A histidine sits on a strand in the middle of our site, with a glutamate close by and a helix rich in leucine and isoleucine to one side. The target is riboflavin kinase, the enzyme that converts riboflavin to flavin mononucleotide.

Here is its sequence: MRSLPFFCRGQVVRGFGRGSKQLGIPTANFPEQVVDNLPADVSTGIYYGWASVGSGEVHKMVVSIGWNPYYKNVKKSMETHIIHTFKEDFYGEILNVAIVGYLRPEKNFDSLESLISAIQGDIEEAKKQLDLPEHLKLKDDNFFQVSKSKIMNGH

And here is our starting minibinder, with three helices and 67 residues: MDKLKFKSKEEEELYYKKEDALEEVYEELKENGGKPVESMRKRLREYFSEDMAAYVLYDLEQYYKER

Co-folded model of the target and the binder:
Amino acid sequence: MRSLPFFCRGQVVRGFGRGSKQLGIPTANFPEQVVDNLPADVSTGIYYGWASVGSGEVHKMVVSIGWNPYYKNVKKSMETHIIHTFKEDFYGEILNVAIVGYLRPEKNFDSLESLISAIQGDIEEAKKQLDLPEHLKLKDDNFFQVSKSKIMNGH
Amino acid sequence: MDKLKFKSKEEEELYYKKEDALEEVYEELKENGGKPVESMRKRLREYFSEDMAAYVLYDLEQYYKER
């Protein structure tokens, strides 16, 4: 895709919570405003890339861009799965994302077994692709270096 | 202030519905000894895309196993 890699930030993060309703899983969705700015040639499907939370380390990730059934399939959603086990809370943090490449189209799953197998395969393929030199270099892109500097001095 | 900003009431409602579904499904997963079942996937699919519901269920299973 000509629009990849695509870089974006959004304040929609789900991390380890401190309340009974907060689960520490590495998934987050971007607000509608961020999704509206996706390039026109970025179709629905599963993508691989790099992600960091706030000034944290850059991790491999998978992004799902799909039609949301709650909006009756007229609005896209963009939701990330960071391939990392987080041990710290990150309420309201900025999610920094580089979408690097396309994995596969959206799927319908006939069974839980096929679902688990597909997800495991996605993760393995994403890891392989992100270790290729041309993709790995994006882990150190200036986009992520700016976020590590914590240039949030209130200026 | 860094609080969540929603473009619409509908976006805000979806956010909290996703939160409720996640908590509900995780409680059911715990009661089922960490074994996912189709009803959990179907519950998540009310608010998540097909593939994302799959990823969320996978993550909940991993979270259970690590606790």
């Amino acid at each position: 895709m000509r629009s990849l890699p695509f870089f974006c930030r959004g304040q929609v993060v789900r991390g380890f919570g401190r309340g009974s309703k907060q689960l520490g899983i590495p998934t987050a969705n971007f607000p509608e405003q961020v999704v509206d700015n996706l390039p026109a040639d970025v179709s629905t499907g599963i993508y691989y890339g790099w992600a960091s939370v706030g000034s944290g380390e850059v991790h491999k990730m998978v992004v799902s861009i799909g039609w949301n059934p709650y909006y009756k399939n007229v609005k896209k959603s963009m939701e990330t799965h960071i391939i990392h086990t987080f041990k710290e809370d990150f309420y309201g943090e900025i999610l920094n994302v580089a979408i690097v490449g396309y994995l596969r189209p959206e799927k319908n799953f006939d069974s839980l077994e096929s679902l688990i197998s597909a997800i495991q395969g996605d993760i393995e393929e994403a890891k392989k692709q992100l270790d290729l030199p041309e993709h790995l270099k994006l882990k150190d892109d200036n986009f992520f270096q700016v976020s590590k500097s914590k240039i949030m001095n209130g200026h | 202030m860094d609080k969540l900003k929603f473009k619409s009431k509908e976006e805000e409602e979806l956010y909290y519905k996703k939160e409720d579904a996640l908590e509900e499904v995780y409680e059911e997963l715990k009661e089922n000894g960490g074994k996912p079942v189709e009803s959990m996937r179907k519950r998540l699919r009310e608010y998540f895309s097909e593939d994302m519901a799959a990823y969320v269920l996978y993550d909940l299973e991993q979270y259970y196993k690590e606790r």

Every structure and effect on binding here is a prediction, presumably a sensible guess, and none has been measured.

That histidine is the target's His81, and the binder's third helix lies against it, while the first helix reaches the target's Tyr70 and Tyr71. We compare each mutant with the parent sequence, meaning the best design so far.

We begin with Leu14Val, which is predicted to be neutral. In the binder's first helix, leucine rests against the target's Tyr70 and Tyr71, whereas the shorter valine reaches only Tyr70. Full coverage of this aromatic pair seems dispensable, or is offset by shifts elsewhere. We keep leucine.

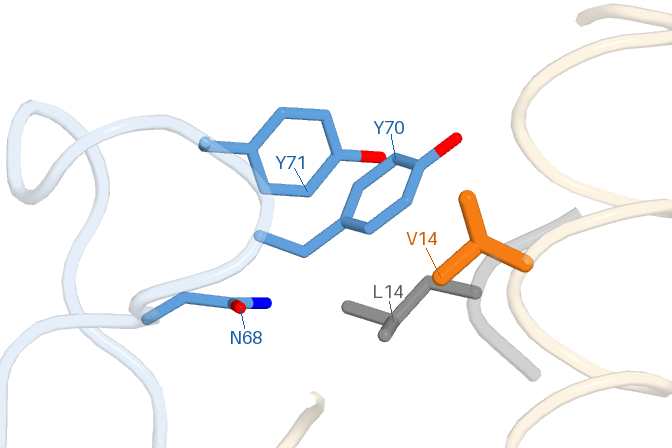
Leu14Val, with the old side chain gray, the new one orange, and the target's Asn68, Tyr70 and Tyr71 blue. Throughout, dashed lines are the polar contacts of just the one model drawn; the discussion ignores those that don't recur across predictions.

Glu46Gln, in the second helix, leaves predicted binding about the same. Both side chains only graze the target's Pro69 and Tyr70, so the charge probably has little to do here, and the parent sequence stands.

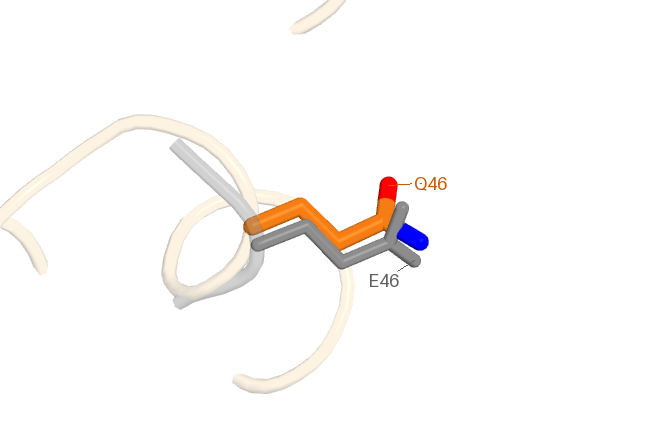
Glu46Gln, with no target residue near enough to be drawn.

With Ala54Gly, in the third helix, predicted binding is stronger. Alanine presses against the target's Phe109, Leu115 and Ile119, while glycine merely brushes the latter two. Why would less side chain help? Perhaps removing the methyl lets the surrounding surfaces settle together, since binder Pro36 now meets target Ile116 and binder Tyr55 meets target Ile123. Glycine joins the parent sequence.

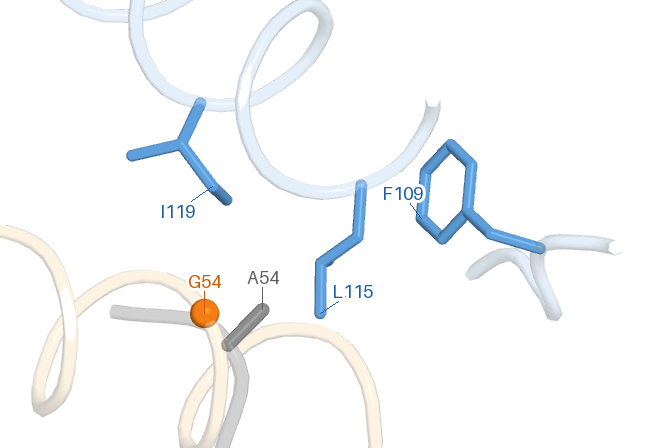
Ala54Gly beside the target's Phe109, Leu115 and Ile119.

The mutant Asp51Asn/Met52Ala/Glu66Asn, all in the third helix, is predicted to be beneficial. Binder position 51 trades a salt bridge with the target's Arg104 for a hydrogen bond, keeps its hold on Ile46 and the Lys107 backbone, and now lies against Glu106. Binder Ala52 touches target Glu79 as methionine did, and position 66 gives up its hydrogen bond to target Thr85. A neutral amide may suit a spot flanked by both charges, but we cannot credit any replacement alone. All three carry forward.

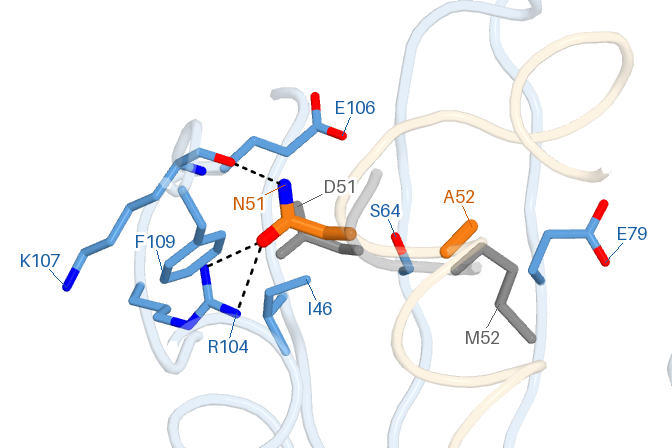
Asp51Asn and Met52Ala among target residues including Ile46, Glu79, Arg104, Glu106 and Lys107.

Pro36Leu makes predicted binding stronger. In the loop ahead of the binder's second helix, proline by now only skims the target's Leu112. Leucine nestles against both Leu112 and Ile116, plausibly burying more of that target helix's hydrophobic face. This mutant becomes the parent sequence.

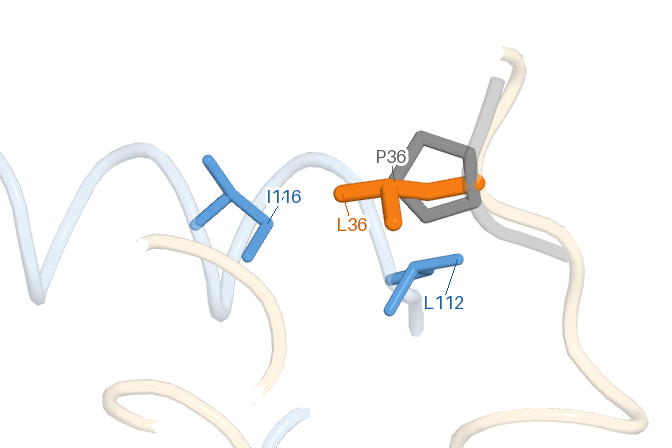
Pro36Leu with the target's Leu112 and Ile116.

Asp59Glu is predicted to be neutral. From the third helix, aspartate lies against the target's Ile25 and Pro26 and hydrogen bonds to Thr27 and His81. The longer glutamate retains the bond to His81, loses the others and approaches the like charge of target Glu79. The histidine bond may be what matters most, though neither variant tests its removal. Aspartate stays.

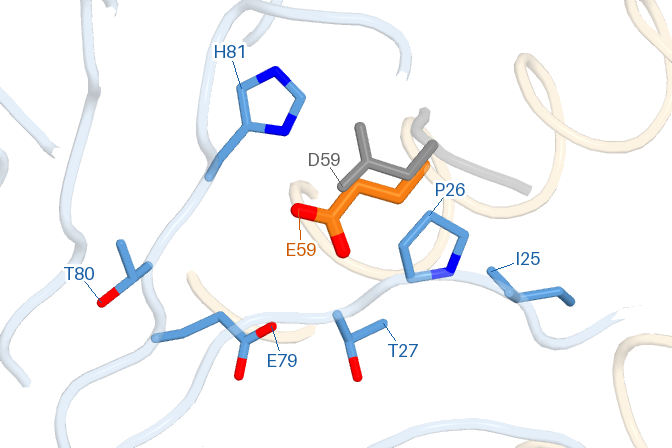
Asp59Glu near the target's Ile25, Pro26, Thr27, Glu79 and His81.

For Tyr55Ile, one turn earlier, predicted binding hardly moves. Tyrosine fits among the target's Val62, His81, Ile119 and Ile123 and hydrogen bonds to Asp122. Isoleucine touches just the target's Ser64 and Ile119, while binder Leu60 picks up target Phe16. The contacts do not explain why so much can be lost so cheaply. We retain tyrosine.

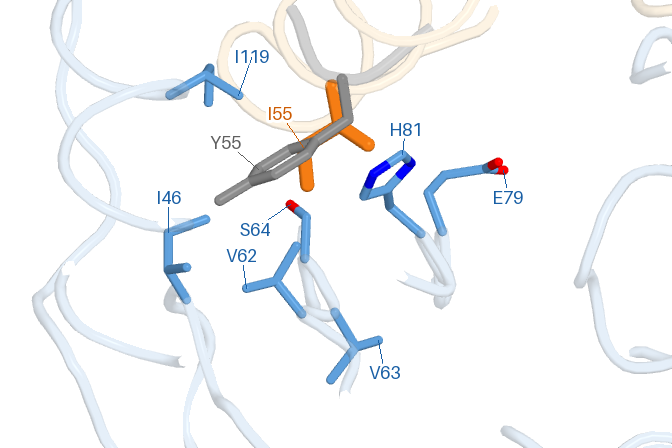
Tyr55Ile amid target residues including Val62, Ser64, His81 and Ile119.

Lys3Asn/Leu14Arg/Leu57Phe is predicted to be strongly deleterious. Binder position 3, in the opening loop, loses a faint contact with target Gln11. Binder Arg14 still meets the target's Tyr70 and Tyr71 and adds a salt bridge to Glu32, but binder Glu10 and Lys17 leave those tyrosines. In the third helix, Phe57 presses on target Leu112, which leucine had scarcely reached. Either bulkier residue might disturb the fit, and we cannot separate their effects. None is kept.

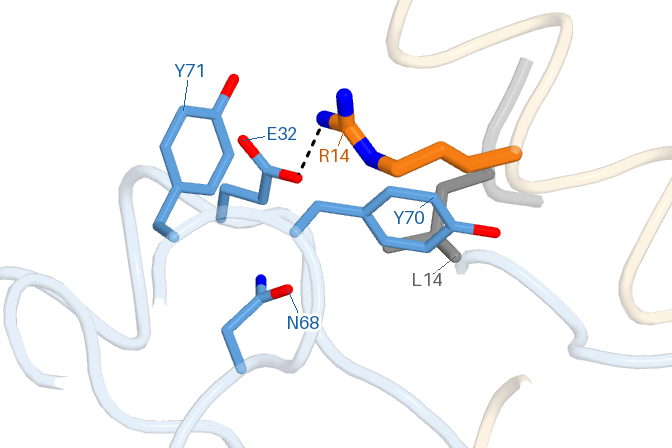
Leu14Arg with the target's Glu32, Asn68, Tyr70 and Tyr71.

Glu50Asp brings no real change in predicted binding. At the start of the third helix, glutamate lies along the target's Asn108 and Phe109 and hydrogen bonds to the Phe109 backbone. The shorter aspartate only grazes the target's Phe109 and Leu115, suggesting that this bond adds little. The parent sequence stands.

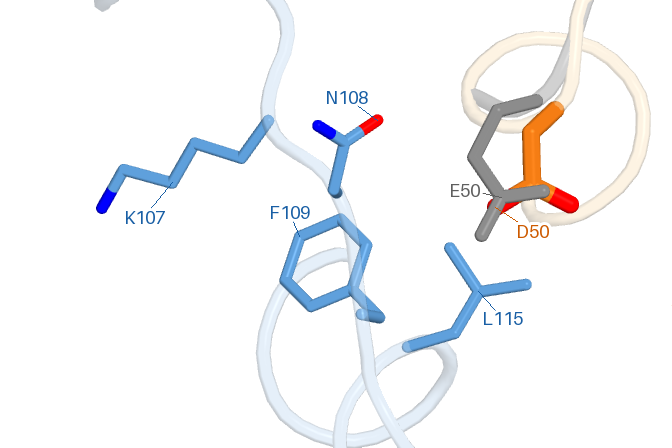
Glu50Asp beside the target's Lys107, Asn108, Phe109 and Leu115.

In the opening loop, Leu4Trp is predicted to be neutral. Leucine touches the target's Gln11 and Val13, and tryptophan only Gln11. The large ring apparently finds no extra surface to cover, and we leave it behind.

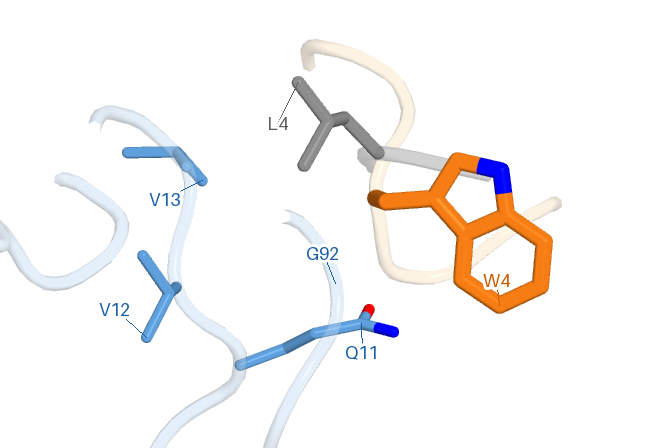
Leu4Trp near the target's Gln11, Val12, Val13 and Gly92.

With Leu4Gln/Glu23Gln/Arg41Glu, predicted binding is much as before. Binder Gln4 keeps contact with target Val13, while position 23, in the first helix, lets go of target Phe16. In the second helix, position 41 loses its hydrogen bond to the target's Phe109 backbone but lies against Leu112 and Leu115. These effects may be small or may cancel, and none of the replacements is adopted.

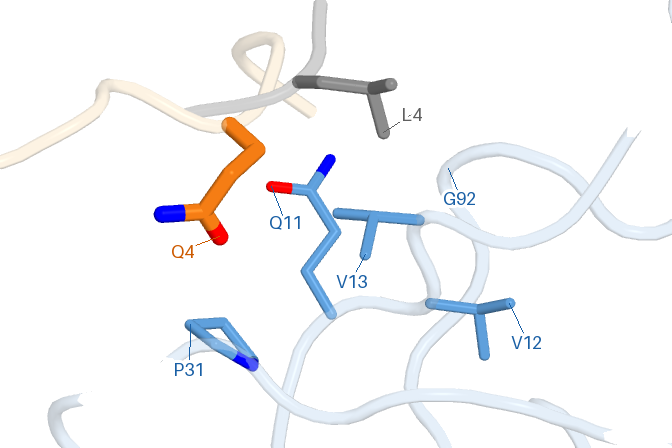
Leu4Gln with the target's Gln11, Val12, Val13, Pro31 and Gly92.

The charge reversal Lys5Glu is predicted to be neutral. Either side chain in this binder loop makes only glancing contact with the target's Gln11, so there is probably no partner to sense the charge. Lysine remains.

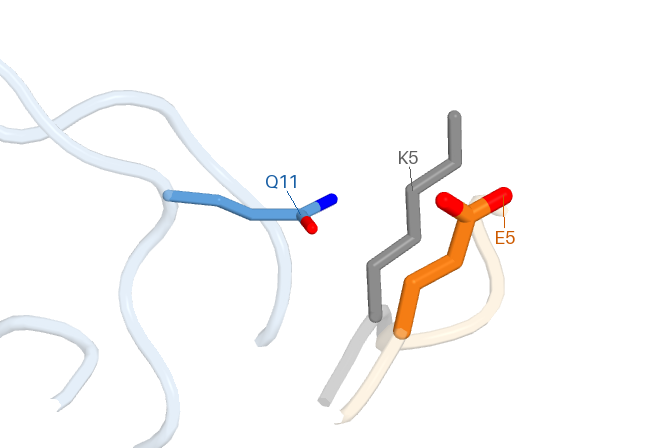
Lys5Glu next to the target's Gln11.

Asp2Phe/Leu22Gln/Tyr58Trp leaves predicted binding essentially level. Binder position 2 stays at the fringe, near target Gly92. In the first helix, Gln22 gives up leucine's packing against target Phe16. In the third, Trp58 keeps tyrosine's contacts with the target's Ile119 and Ile123, loses His81 and forms a hydrogen bond to Gln120. A gain could be masking a loss, and the parent sequence is unchanged.

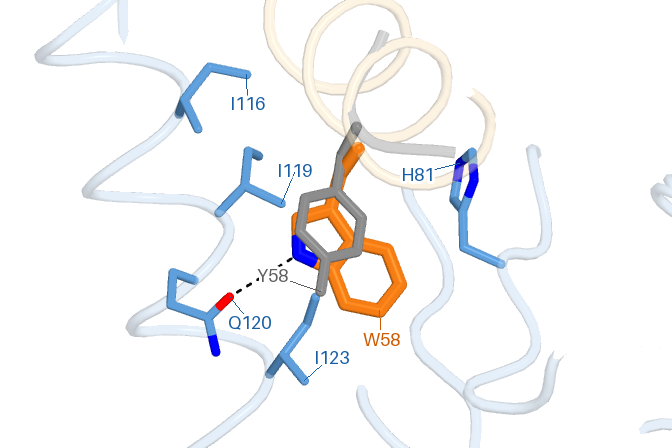
Tyr58Trp among the target's His81, Ile116, Ile119, Gln120 and Ile123.

Now take Lys18Ala, which is predicted to be neutral. This first-helix lysine makes a salt bridge to the target's Glu79 and a hydrogen bond to Asn29. Alanine instead touches target Arg14, and binder Tyr15 gains contacts with the target's Arg14 and Tyr91, which may compensate. We stay with lysine.

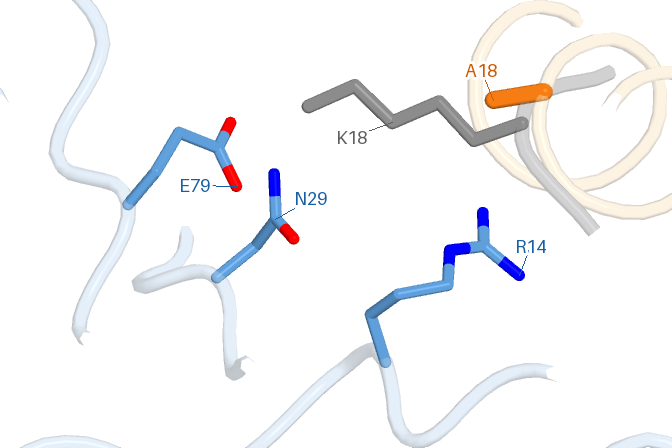
Lys18Ala with the target's Arg14, Asn29 and Glu79.

Predicted binding is about equal for Tyr15Asp, in the same helix. Both residues touch the target's Val13, and aspartate adds a hydrogen bond to Asn29. Nearby, binder Lys5 pairs backbone to backbone with target Gln11, while binder Glu19 loses its bond to the backbone of target Phe16. It looks like an even trade, and it is not carried forward.

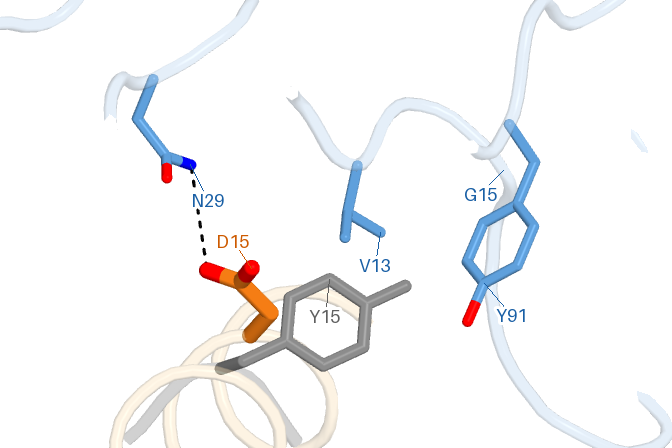
Tyr15Asp beside the target's Val13, Gly15, Asn29 and Tyr91.

Phe48His, in the loop before the third helix, is predicted to be neutral. Both rings rest against the target's Glu79, and histidine also hydrogen bonds to it. That bond may only repay the cost of taking polar groups out of water. Phenylalanine stays.

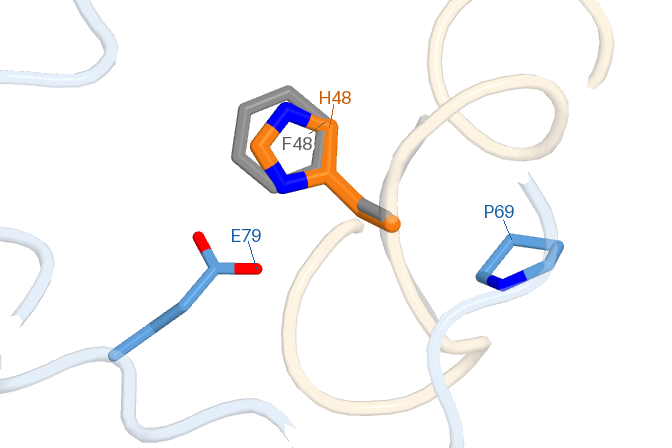
Phe48His near the target's Pro69 and Glu79.

With Glu38Gln/Tyr47Arg/Asn51Glu, predicted binding is far weaker. In the parent sequence, Glu38 and Tyr47 of the second helix respectively brush target Leu112 and rest on target Tyr70, while binder Asn51 bonds to the target's Arg104 and Lys107 backbone. The mutant cannot be placed reliably on the target, so we have no new contacts to read. A longer, acidic residue near target Glu106 is one suspect, and the lost aromatic ring is another. We discard all three replacements.

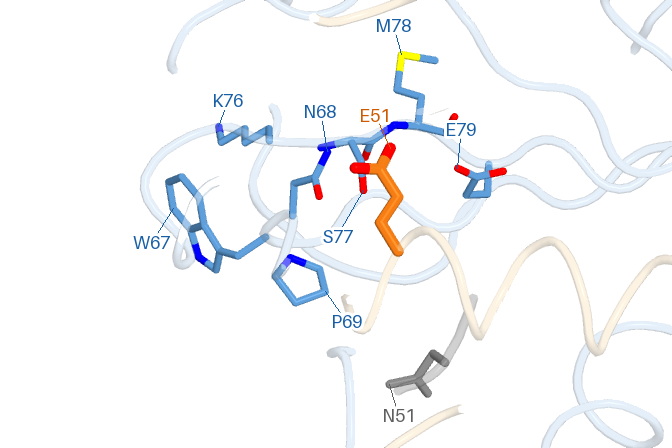
Asn51Glu, with the mutant laid onto the parent sequence's pose, near target residues including Trp67, Asn68, Lys76 and Glu79.

The best design overall is therefore Pro36Leu/Asp51Asn/Met52Ala/Ala54Gly/Glu66Asn. Its predicted binding is far stronger than that of the starting design, and its interface is modelled with confidence.

Here is its sequence: MDKLKFKSKEEEELYYKKEDALEEVYEELKENGGKLVESMRKRLREYFSENAAGYVLYDLEQYYKNR

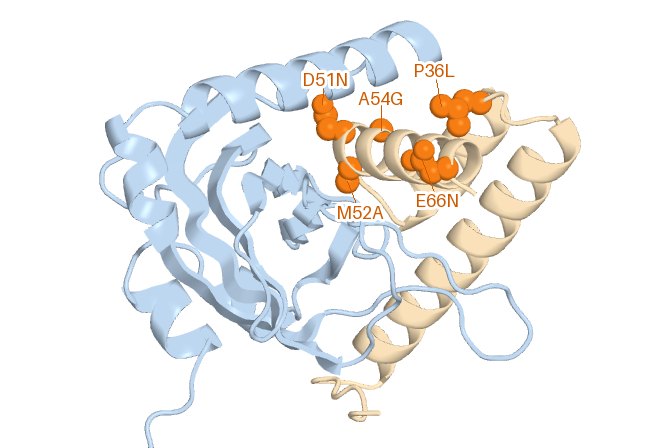
The whole final complex, with the target pale blue, the binder pale orange and the side chains that differ from the start as orange spheres.

So what does this target want? The predictions favor a binder whose third helix carries the interface, with close hydrophobic packing along the target helix from Leu112 to Ile123. The clearest evidence is for glycine at binder position 54 and leucine at 36, each beneficial alone. They also favor asparagine at 51, near the target's Arg104 and Glu106, together with alanine at 52 and asparagine at 66, although only as a group.

Around target His81, the best design has aromatic residues at 55 and 58 and an acid at 59, but isoleucine at 55 and either acid at 59 are tolerated. Binder Leu14 and Tyr47 cover the target's tyrosine loop, and the binder's opening loop appears permissive. The predictions argue against arginine at 14 with phenylalanine at 57, and arginine at 47 with glutamate at 51, bearing in mind that each pair came with a third replacement. They give little reason to chase an extra hydrogen bond or salt bridge, and favor fitting side chain size to the target's hydrophobic helix.